Client: My target is the ribonuclease VapC from Actinomycetota. The site is a largely helical surface with adjoining loops, rich in charged residues, and the binder is an antibody Fv.

Target: MIVVGASVLVPALVDDGGSGALARERLLASDVHVPALADVEVLSAVRRAVLAGRLPAQRGAEALEDWSELTVERYPHLPLLPRAWQLRESVSAYDAQYVALAELLGVPLVTADARLSRAPGLRCAVDLLS

Starting design: VH: QVQLQESGPGLVKPSETLSLTCTVSGFSAKNKIVHWVRQAPGKGLEWLGVIWPISSTNYNTPFTSRLTISVDTSKNQFSLKLSSVTAADTAVYYCARFHFLFEYHWGQGTLVTVSS VL: EIVLTQSPDFQSVTPKEKVTITCRASQSVRFSLHWYQQKPDQSPKLLIKHASTLESGIPSRFSGSGSGTDFTLTINSLEAEDAATYYCQQNYTDLITFGQGTKLEIK

The predicted pose of the binder on its target:
């Protein structure tokens, strides 16, 4: 069981290079848990890549289909707000949802963001994917 | 088990419309992405086009005026129509699902011969 | 349109030989190049995805390498069942294209 950040989810779905291969391997090896917000973060990142010309529109559609078919446990945000608020000086509100979820479940947070792995005050293990 | 199976008339006369179906099982055709590829006898693979949600399509350039790809979710089927066919359209036609994250699935193919 | 040019077009090979097939793209496709095997009267079978990732169930004697414009499929110790036509394919753009194919026959 792991909580997976968008910095891992997005490359797994759209990156044809080594970062994507590593993310896909990690994602498919574990039971994945995310805040419901992950759906919107994936959509937003795919949208930005397509509009910027970094990703063809039909591969963007395929990435979203793959996301919808991946077995993922989704969690509501409201129970996470008190802990996310305590983290306001350490991480963004978006990252705080993933951190608070990992803390609640007692599982590692997997991220490719090195700054998150160094953030103070976290009560979960952080597994930096590199 | 994901499966795709093409079916069609086998023989089509020149200038008529070639019509094929791709029946899918192990998944719902609703909001799914399917590609069509063909292969003339003794020749290589040629991508024809793709359909994705909601009935959006993209066709290979030589086919934009003749090709229609559609879906009927109630029958769990995708369809291909190619108008104004010639002998050059004789081929085995495949439907397929491609995935970035998961395994690819191809149908078994169906031969369509264009002959008078 | 991204043109994929394979080499050779045809090769007669002896079992247990190492076989190398190349694919050259007319412009960079990064790692979005995939390899298929097709036996007579069968649909194409994906061997390698994203230049070098071996598909599940494919024997380890198959490997892929390369990036950008130059790619290689290697069969390290050919077996009789590997007699087939091999295709490279790119999906780096919305216009998917295939190489012309490389036919391997067992001598």
């Amino acid at each position: 069981m792991i909580v997976v950040g968008a910095s891992v989810l997005v490359p797994a779905l759209v990156d044809d290079g080594g970062s994507g291969a590593l993310a896909r391997e990690r994602l498919l090896a574990s039971d994945v848990h995310v805040p419901a917000l992950a759906d919107v973060e994936v959509l937003s990142a795919v949208r930005r890549a397509v509009l910027a010309g970094r990703l063809p529109a039909q591969r963007g559609a395929e990435a979203l289909e793959d996301w919808s078919e991946l077995t993922v446990e989704r969690y509501p945000h409201l129970p996470l707000l008190p802990r996310a608020w305590q983290l306001r000086e350490s991480v963004s509100a978006y990252d705080a949802q993933y951190v608070a979820l990992a803390e609640l479940l007692g599982v590692p947070l997997v991220t490719a963001d090195a700054r998150l792995s160094r953030a103070p005050g976290l009560r979960c293990a952080v597994d930096l994917l590199s | 088990q994901v499966q795709l199976q093409e079916s069609g008339p086998g023989l089509v006369k020149p200038s008529e419309t070639l019509s094929l179906t791709c029946t899918v099982s192990g998944f719902s055709a609703k909001n799914k992405i399917v590609h069509w590829v063909r292969q003339a006898p003794g020749k290589g693979l040629e991508w024809l086009g793709v359909i994705w949600p909601i009935s959006s399509t993209n066709y290979n350039t030589p086919f934009t005026s003749r090709l229609t790809i559609s879906v009927d979710t109630s029958k769990n089927q995708f369809s291909l129509k190619l108008s104004s066919v010639t002998a050059a359209d004789t081929a085995v036609y495949y439907c397929a699902r491609f995935h970035f994250l998961f395994e690819y699935h191809w149908g078994q193919g169906t031969l369509v011969t264009v002959s008078s | 349109e991204i043109v994929l040019t394979q080499s050779p077009d045809f090769q007669s090979v002896t079992p247990k030989e190492k076989v190398t097939i190349t694919c050259r793209a007319s412009q960079s496709v990064r790692f979005s190049l995939h390899w298929y095997q097709q036996k007579p009267d069968q649909s194409p079978k994906l061997l390698i995805k994203h230049a070098s990732t071996l598909e599940s169930g494919i024997p380890s004697r198959f490997s892929g390498s390369g990036s950008g414009t130059d790619f290689t499929l290697t069969i390290n110790s050919l077996e009789a069942e590997d007699a087939a036509t091999y295709y490279c394919q790119q999906n780096y753009t919305d216009l998917i294209t295939f190489g012309q194919g490389t036919k391997l026959e067992i001598k």

How should I read the comparisons?

Consultant: Every structure and binding effect here is computed, not measured. Each design is compared with the parent, the best design so far. Binder residues are marked heavy or light, and numbering is sequential along each chain.

Client: What does heavy Phe98 to Tyr do?

Consultant: Predicted affinity falls sharply. This CDR-H3 phenylalanine has no lasting contact with the target, and the tyrosine design cannot be placed reliably. The added hydroxyl might disturb the loop, but the contacts do not explain the loss.

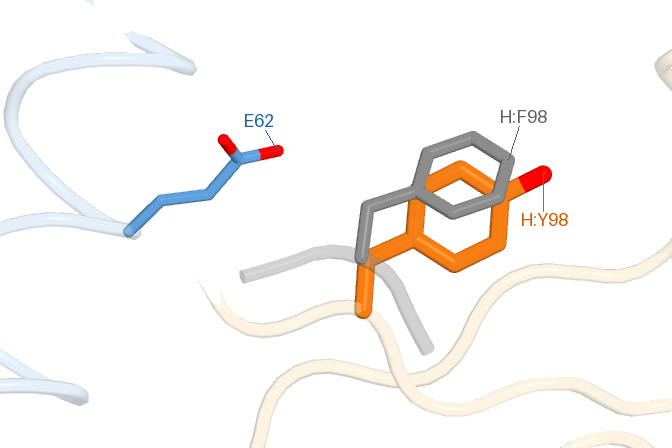
Heavy Phe98 to Tyr near target Glu62, with the old side chain gray, the new one orange and the target blue. These views use one predicted model apiece and draw its polar contacts as dashes; the text counts only contacts that most of the models share.

Client: And light Ser32 to Glu?

Consultant: It is predicted to bind far worse. In CDR-L1, the serine hydrogen-bonds to target Asp16 and Arg59. With glutamate the binding geometry is uncertain, though a longer, negative side chain beside Asp16 plausibly brings crowding and repulsion. The starting design remains the parent.

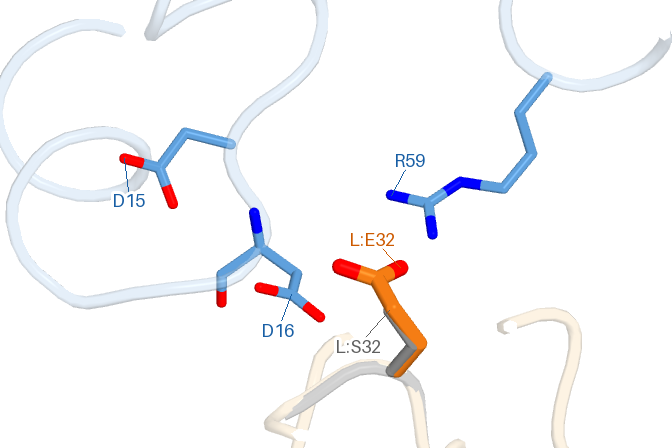
Light Ser32 to Glu, laid onto the parent's pose, with target Asp15, Asp16 and Arg59.

Client: What about heavy Ser56 to Glu?

Consultant: The predicted effect is positive, and this design becomes the parent. The mutation adds a negative charge to CDR-H2, but neither residue engages the target consistently, so the contacts leave the gain unexplained.

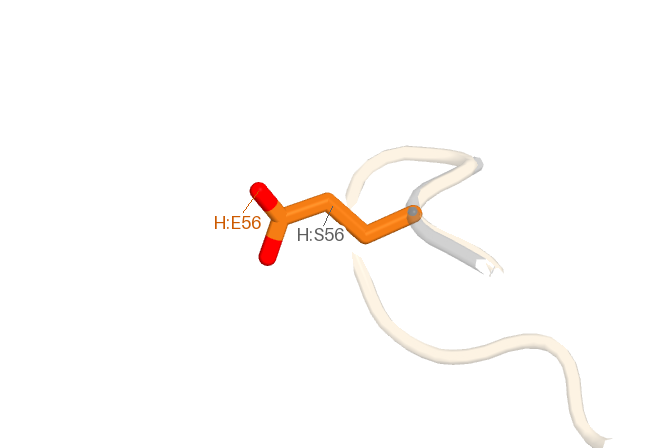
Heavy Ser56 to Glu, with no target residue close enough to draw.

Client: How does heavy Trp52 to Leu fare?

Consultant: The modelled interface improves, and leucine is carried forward. The CDR-H2 tryptophan rests against target Gln58 and Ala61, whereas leucine only grazes them, and light Asp94 loses its contact with target Pro56. Since contact shrinks, the benefit may come from a smaller side chain fitting more easily beside the helix.

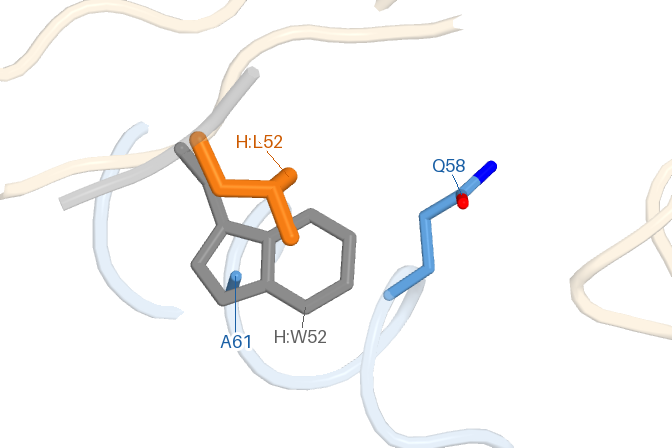
Heavy Trp52 to Leu, with target Gln58 and Ala61.

Client: What happens with heavy Arg97 to Gly?

Consultant: Predicted affinity is about the same, so arginine stays. Its salt bridges from CDR-H3 to target Glu65 and Glu69 disappear, but heavy Lys32 forms one with Glu69, which may compensate.

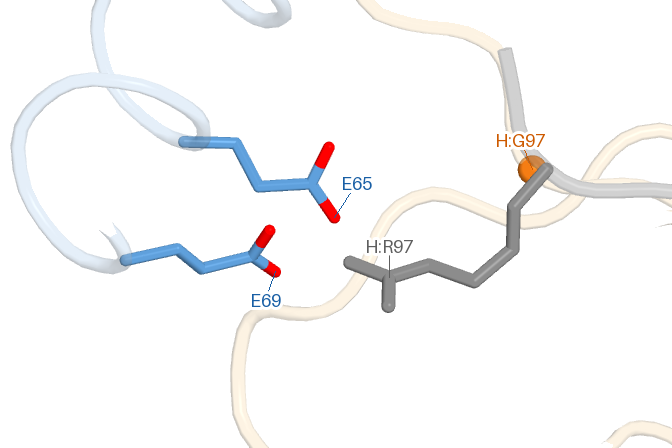
Heavy Arg97 to Gly, with target Glu65 and Glu69.

Client: And heavy Phe100 to Thr?

Consultant: That is expected to help, and it joins the parent. The CDR-H3 phenylalanine lies against target Leu13, Val14, Asp16 and Arg59. Threonine instead touches target Arg24 and hydrogen-bonds to Arg59, keeping the backbone bond to target Asp66. A small polar residue may suit these charged surroundings better than an aromatic ring.

Contacts with Asp16 shift too: light His50 gains a hydrogen bond, light Arg30 loses its packing and salt bridge, and light Phe31 loses its backbone bond.

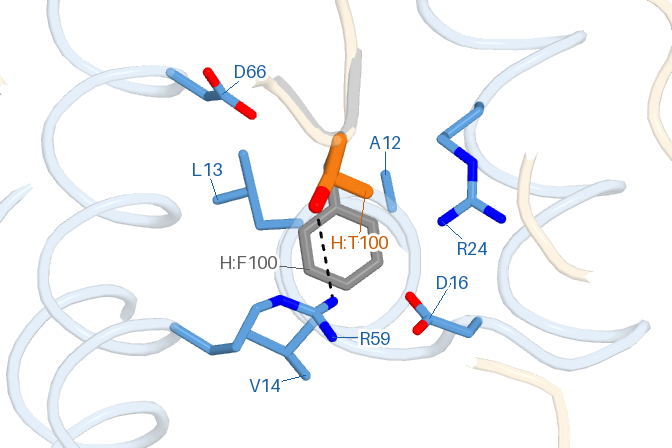
Heavy Phe100 to Thr, with target Leu13, Val14, Asp16, Arg24, Arg59 and Asp66.

Client: What does light Phe31 to Met do?

Consultant: The predicted effect is neutral, and the parent stands. Methionine covers target Asp16 and Gly17 as the CDR-L1 phenylalanine does, suggesting that this target loop has no need of an aromatic partner.

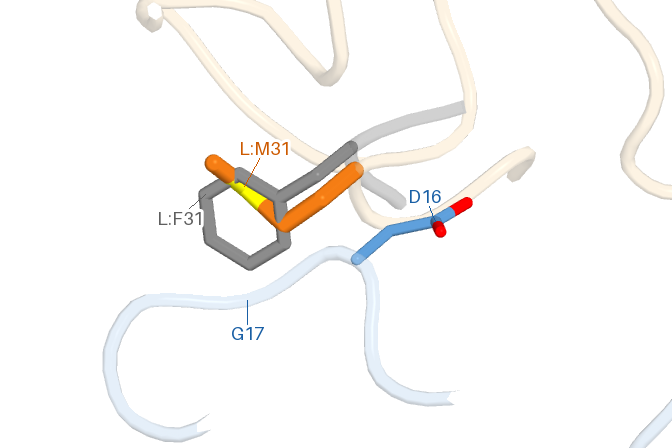
Light Phe31 to Met, with target Asp16 and Gly17.

Client: How about heavy Thr100 to Gln?

Consultant: It is predicted to bind about as well, so threonine stays. Glutamine trades the contacts with target Arg24 and Arg59 for packing against target Leu13 and hydrogen bonds to that residue's backbone and to target Asp16. The backbone bond to target Asp66 persists, and heavy His99 now leans on Asp66. Either polar side chain seems able to find partners here.

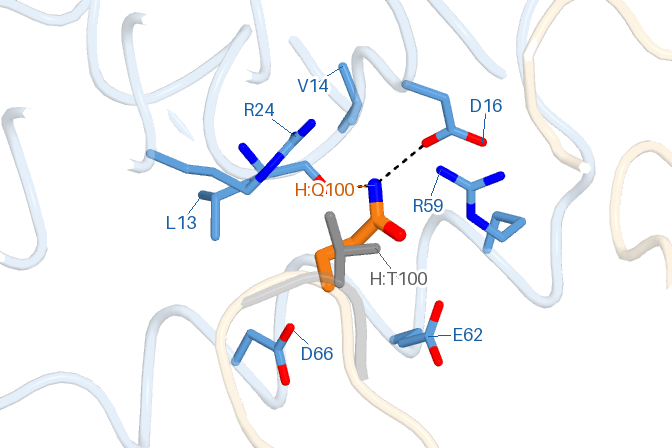
Heavy Thr100 to Gln, with target Leu13, Asp16, Arg24, Arg59 and Asp66.

Client: And heavy Arg97 to Ser?

Consultant: Predicted affinity holds level, and the mutation is not kept. As with glycine, the bridges to target Glu65 and Glu69 go while heavy Lys32 pairs with Glu69. Heavy Leu52 also settles against target Ala61. The arginine looks dispensable, perhaps because the lysine can stand in.

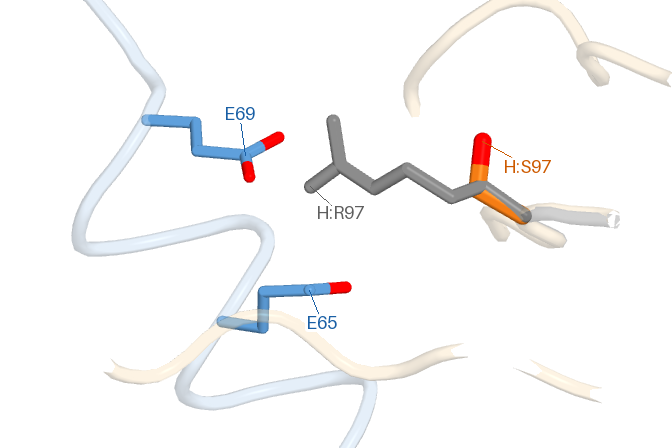
Heavy Arg97 to Ser, with target Glu65 and Glu69.

Client: What comes of light His50 to Lys?

Consultant: The modelled interface is about as good, so histidine remains. From CDR-L2 it hydrogen-bonds to target Asp16 and Arg24. Lysine touches both and forms a salt bridge with Asp16, but brings positive charge near target Arg59. Heavy Thr100 loses its bond to Arg59 while gaining contact with target Leu13. Attraction and repulsion may roughly cancel.

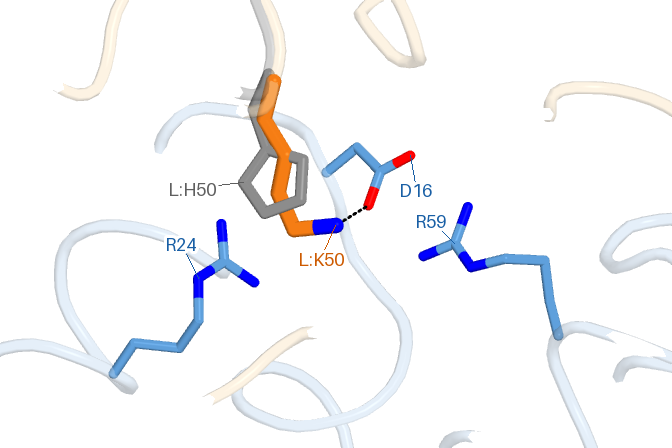
Light His50 to Lys, with target Asp16, Arg24 and Arg59.

Client: What about heavy Leu101 to Gln?

Consultant: The modelled interface deteriorates greatly, and leucine stays. This CDR-H3 residue nestles among target Leu13, Arg24, Asp66 and Leu70. Glutamine keeps the backbone bond to Asp66 and adds hydrogen bonds to target Asp16, Arg24 and the Leu13 backbone, but gives up the packing against Asp66 and Leu70.

Nearby, heavy His99 loses its bond to Asp66 and heavy Thr100 lets go of target Arg24 and Arg59, although heavy Phe102 gains contact with target Arg24 and Leu28. The new bonds probably cannot repay the lost nonpolar fit and the disturbed neighbours.

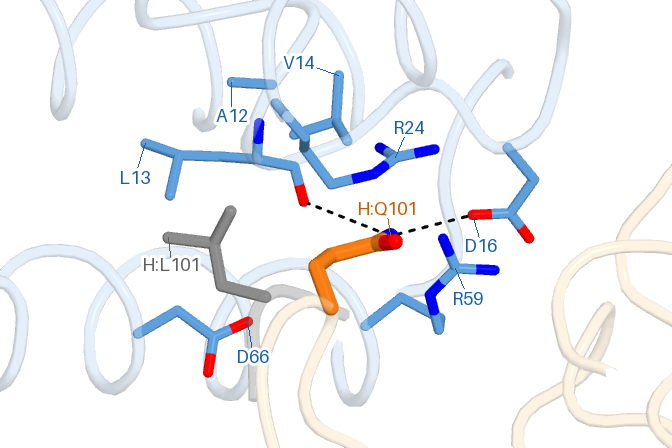
Heavy Leu101 to Gln, with target Leu13, Asp16, Arg24, Arg59 and Asp66.

Client: How does light Phe31 to Ala fare?

Consultant: Little change in affinity is expected, and the parent is retained. Alanine still touches target Asp16 but no longer reaches target Gly17, so that contact appears to contribute little.

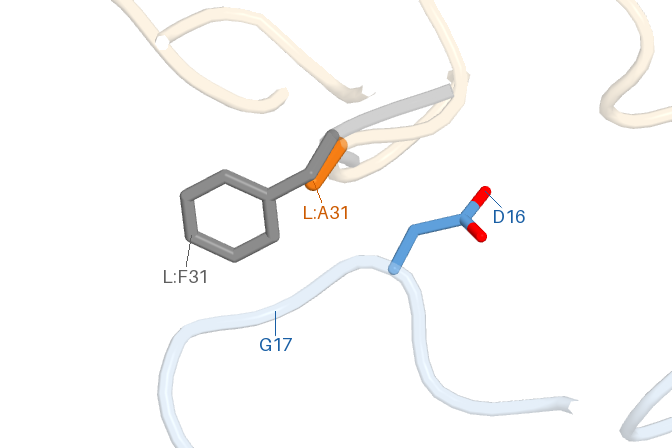
Light Phe31 to Ala, with target Asp16 and Gly17.

Client: And heavy His99 to Arg?

Consultant: Predicted binding is essentially unchanged, so histidine stays. Its hydrogen bond from CDR-H3 to target Asp66 gives way to salt bridges with target Glu65, Asp66 and Glu69, and heavy Lys32 also pairs with Glu69. The cost of stripping water from these charges may offset their attraction.

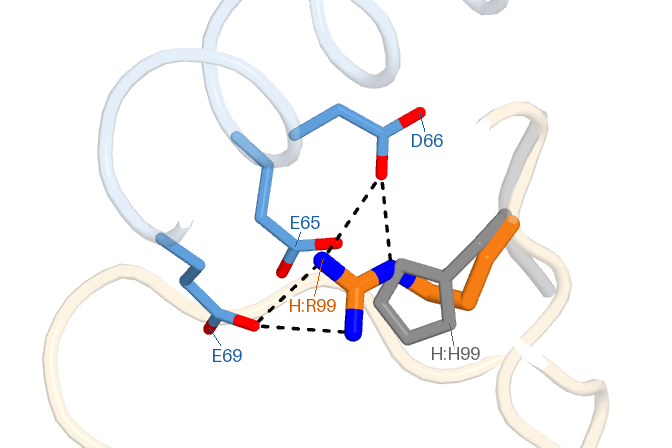
Heavy His99 to Arg, with target Glu65, Asp66 and Glu69.

Client: What does light Phe31 to Ser do?

Consultant: It is expected neither to help nor to hurt appreciably, and is not carried forward. Like alanine, serine keeps contact with target Asp16 and loses target Gly17. The position seems to tolerate both smaller size and polarity.

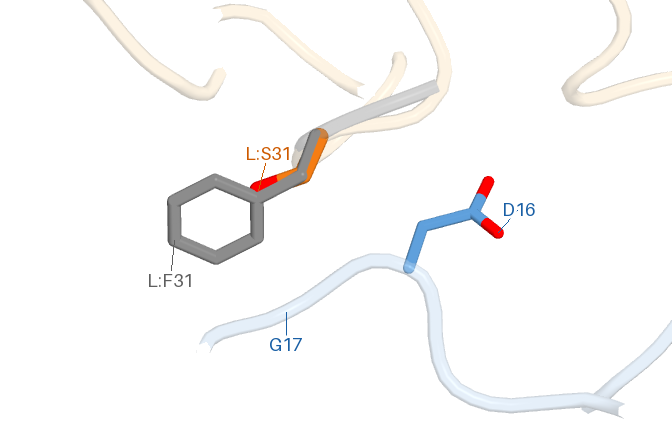
Light Phe31 to Ser, with target Asp16 and Gly17.

Client: Which design is best overall?

Consultant: The one combining heavy Ser56 to Glu, heavy Trp52 to Leu and heavy Phe100 to Thr. It is predicted to bind far better than the start, with a confidently modelled interface.

Final design: VH: QVQLQESGPGLVKPSETLSLTCTVSGFSAKNKIVHWVRQAPGKGLEWLGVILPISETNYNTPFTSRLTISVDTSKNQFSLKLSSVTAADTAVYYCARFHTLFEYHWGQGTLVTVSS VL: EIVLTQSPDFQSVTPKEKVTITCRASQSVRFSLHWYQQKPDQSPKLLIKHASTLESGIPSRFSGSGSGTDFTLTINSLEAEDAATYYCQQNYTDLITFGQGTKLEIK

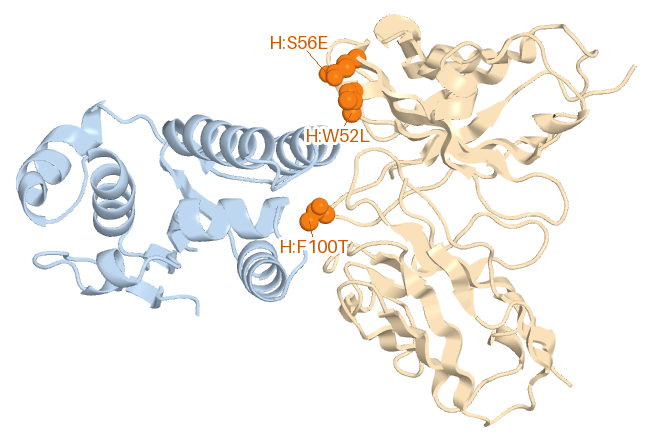
The whole final complex, with the target pale blue, the binder pale orange and side chains that differ from the start as orange spheres.

Client: So what does this target want from a binder?

Consultant: The predictions favor a CDR-H3 hydrogen-bonded to target Asp66, with nonpolar heavy Leu101 and Phe102 against target Leu70 and a polar threonine or glutamine at heavy 100. Light Ser32 and His50 hold target Asp16. Heavy Ile33 lies along the target helix, and heavy Asn58 and light Asp94 bond to target Gln58, though no mutation tests these.

They also favor leucine over tryptophan at heavy 52 and glutamate over serine at heavy 56. Light 31 and heavy 97 are tolerant, and extra salt bridges bring no clear predicted gain. The choices to avoid are glutamine at heavy 101, tyrosine at heavy 98, and glutamate in place of the small, neutral light Ser32.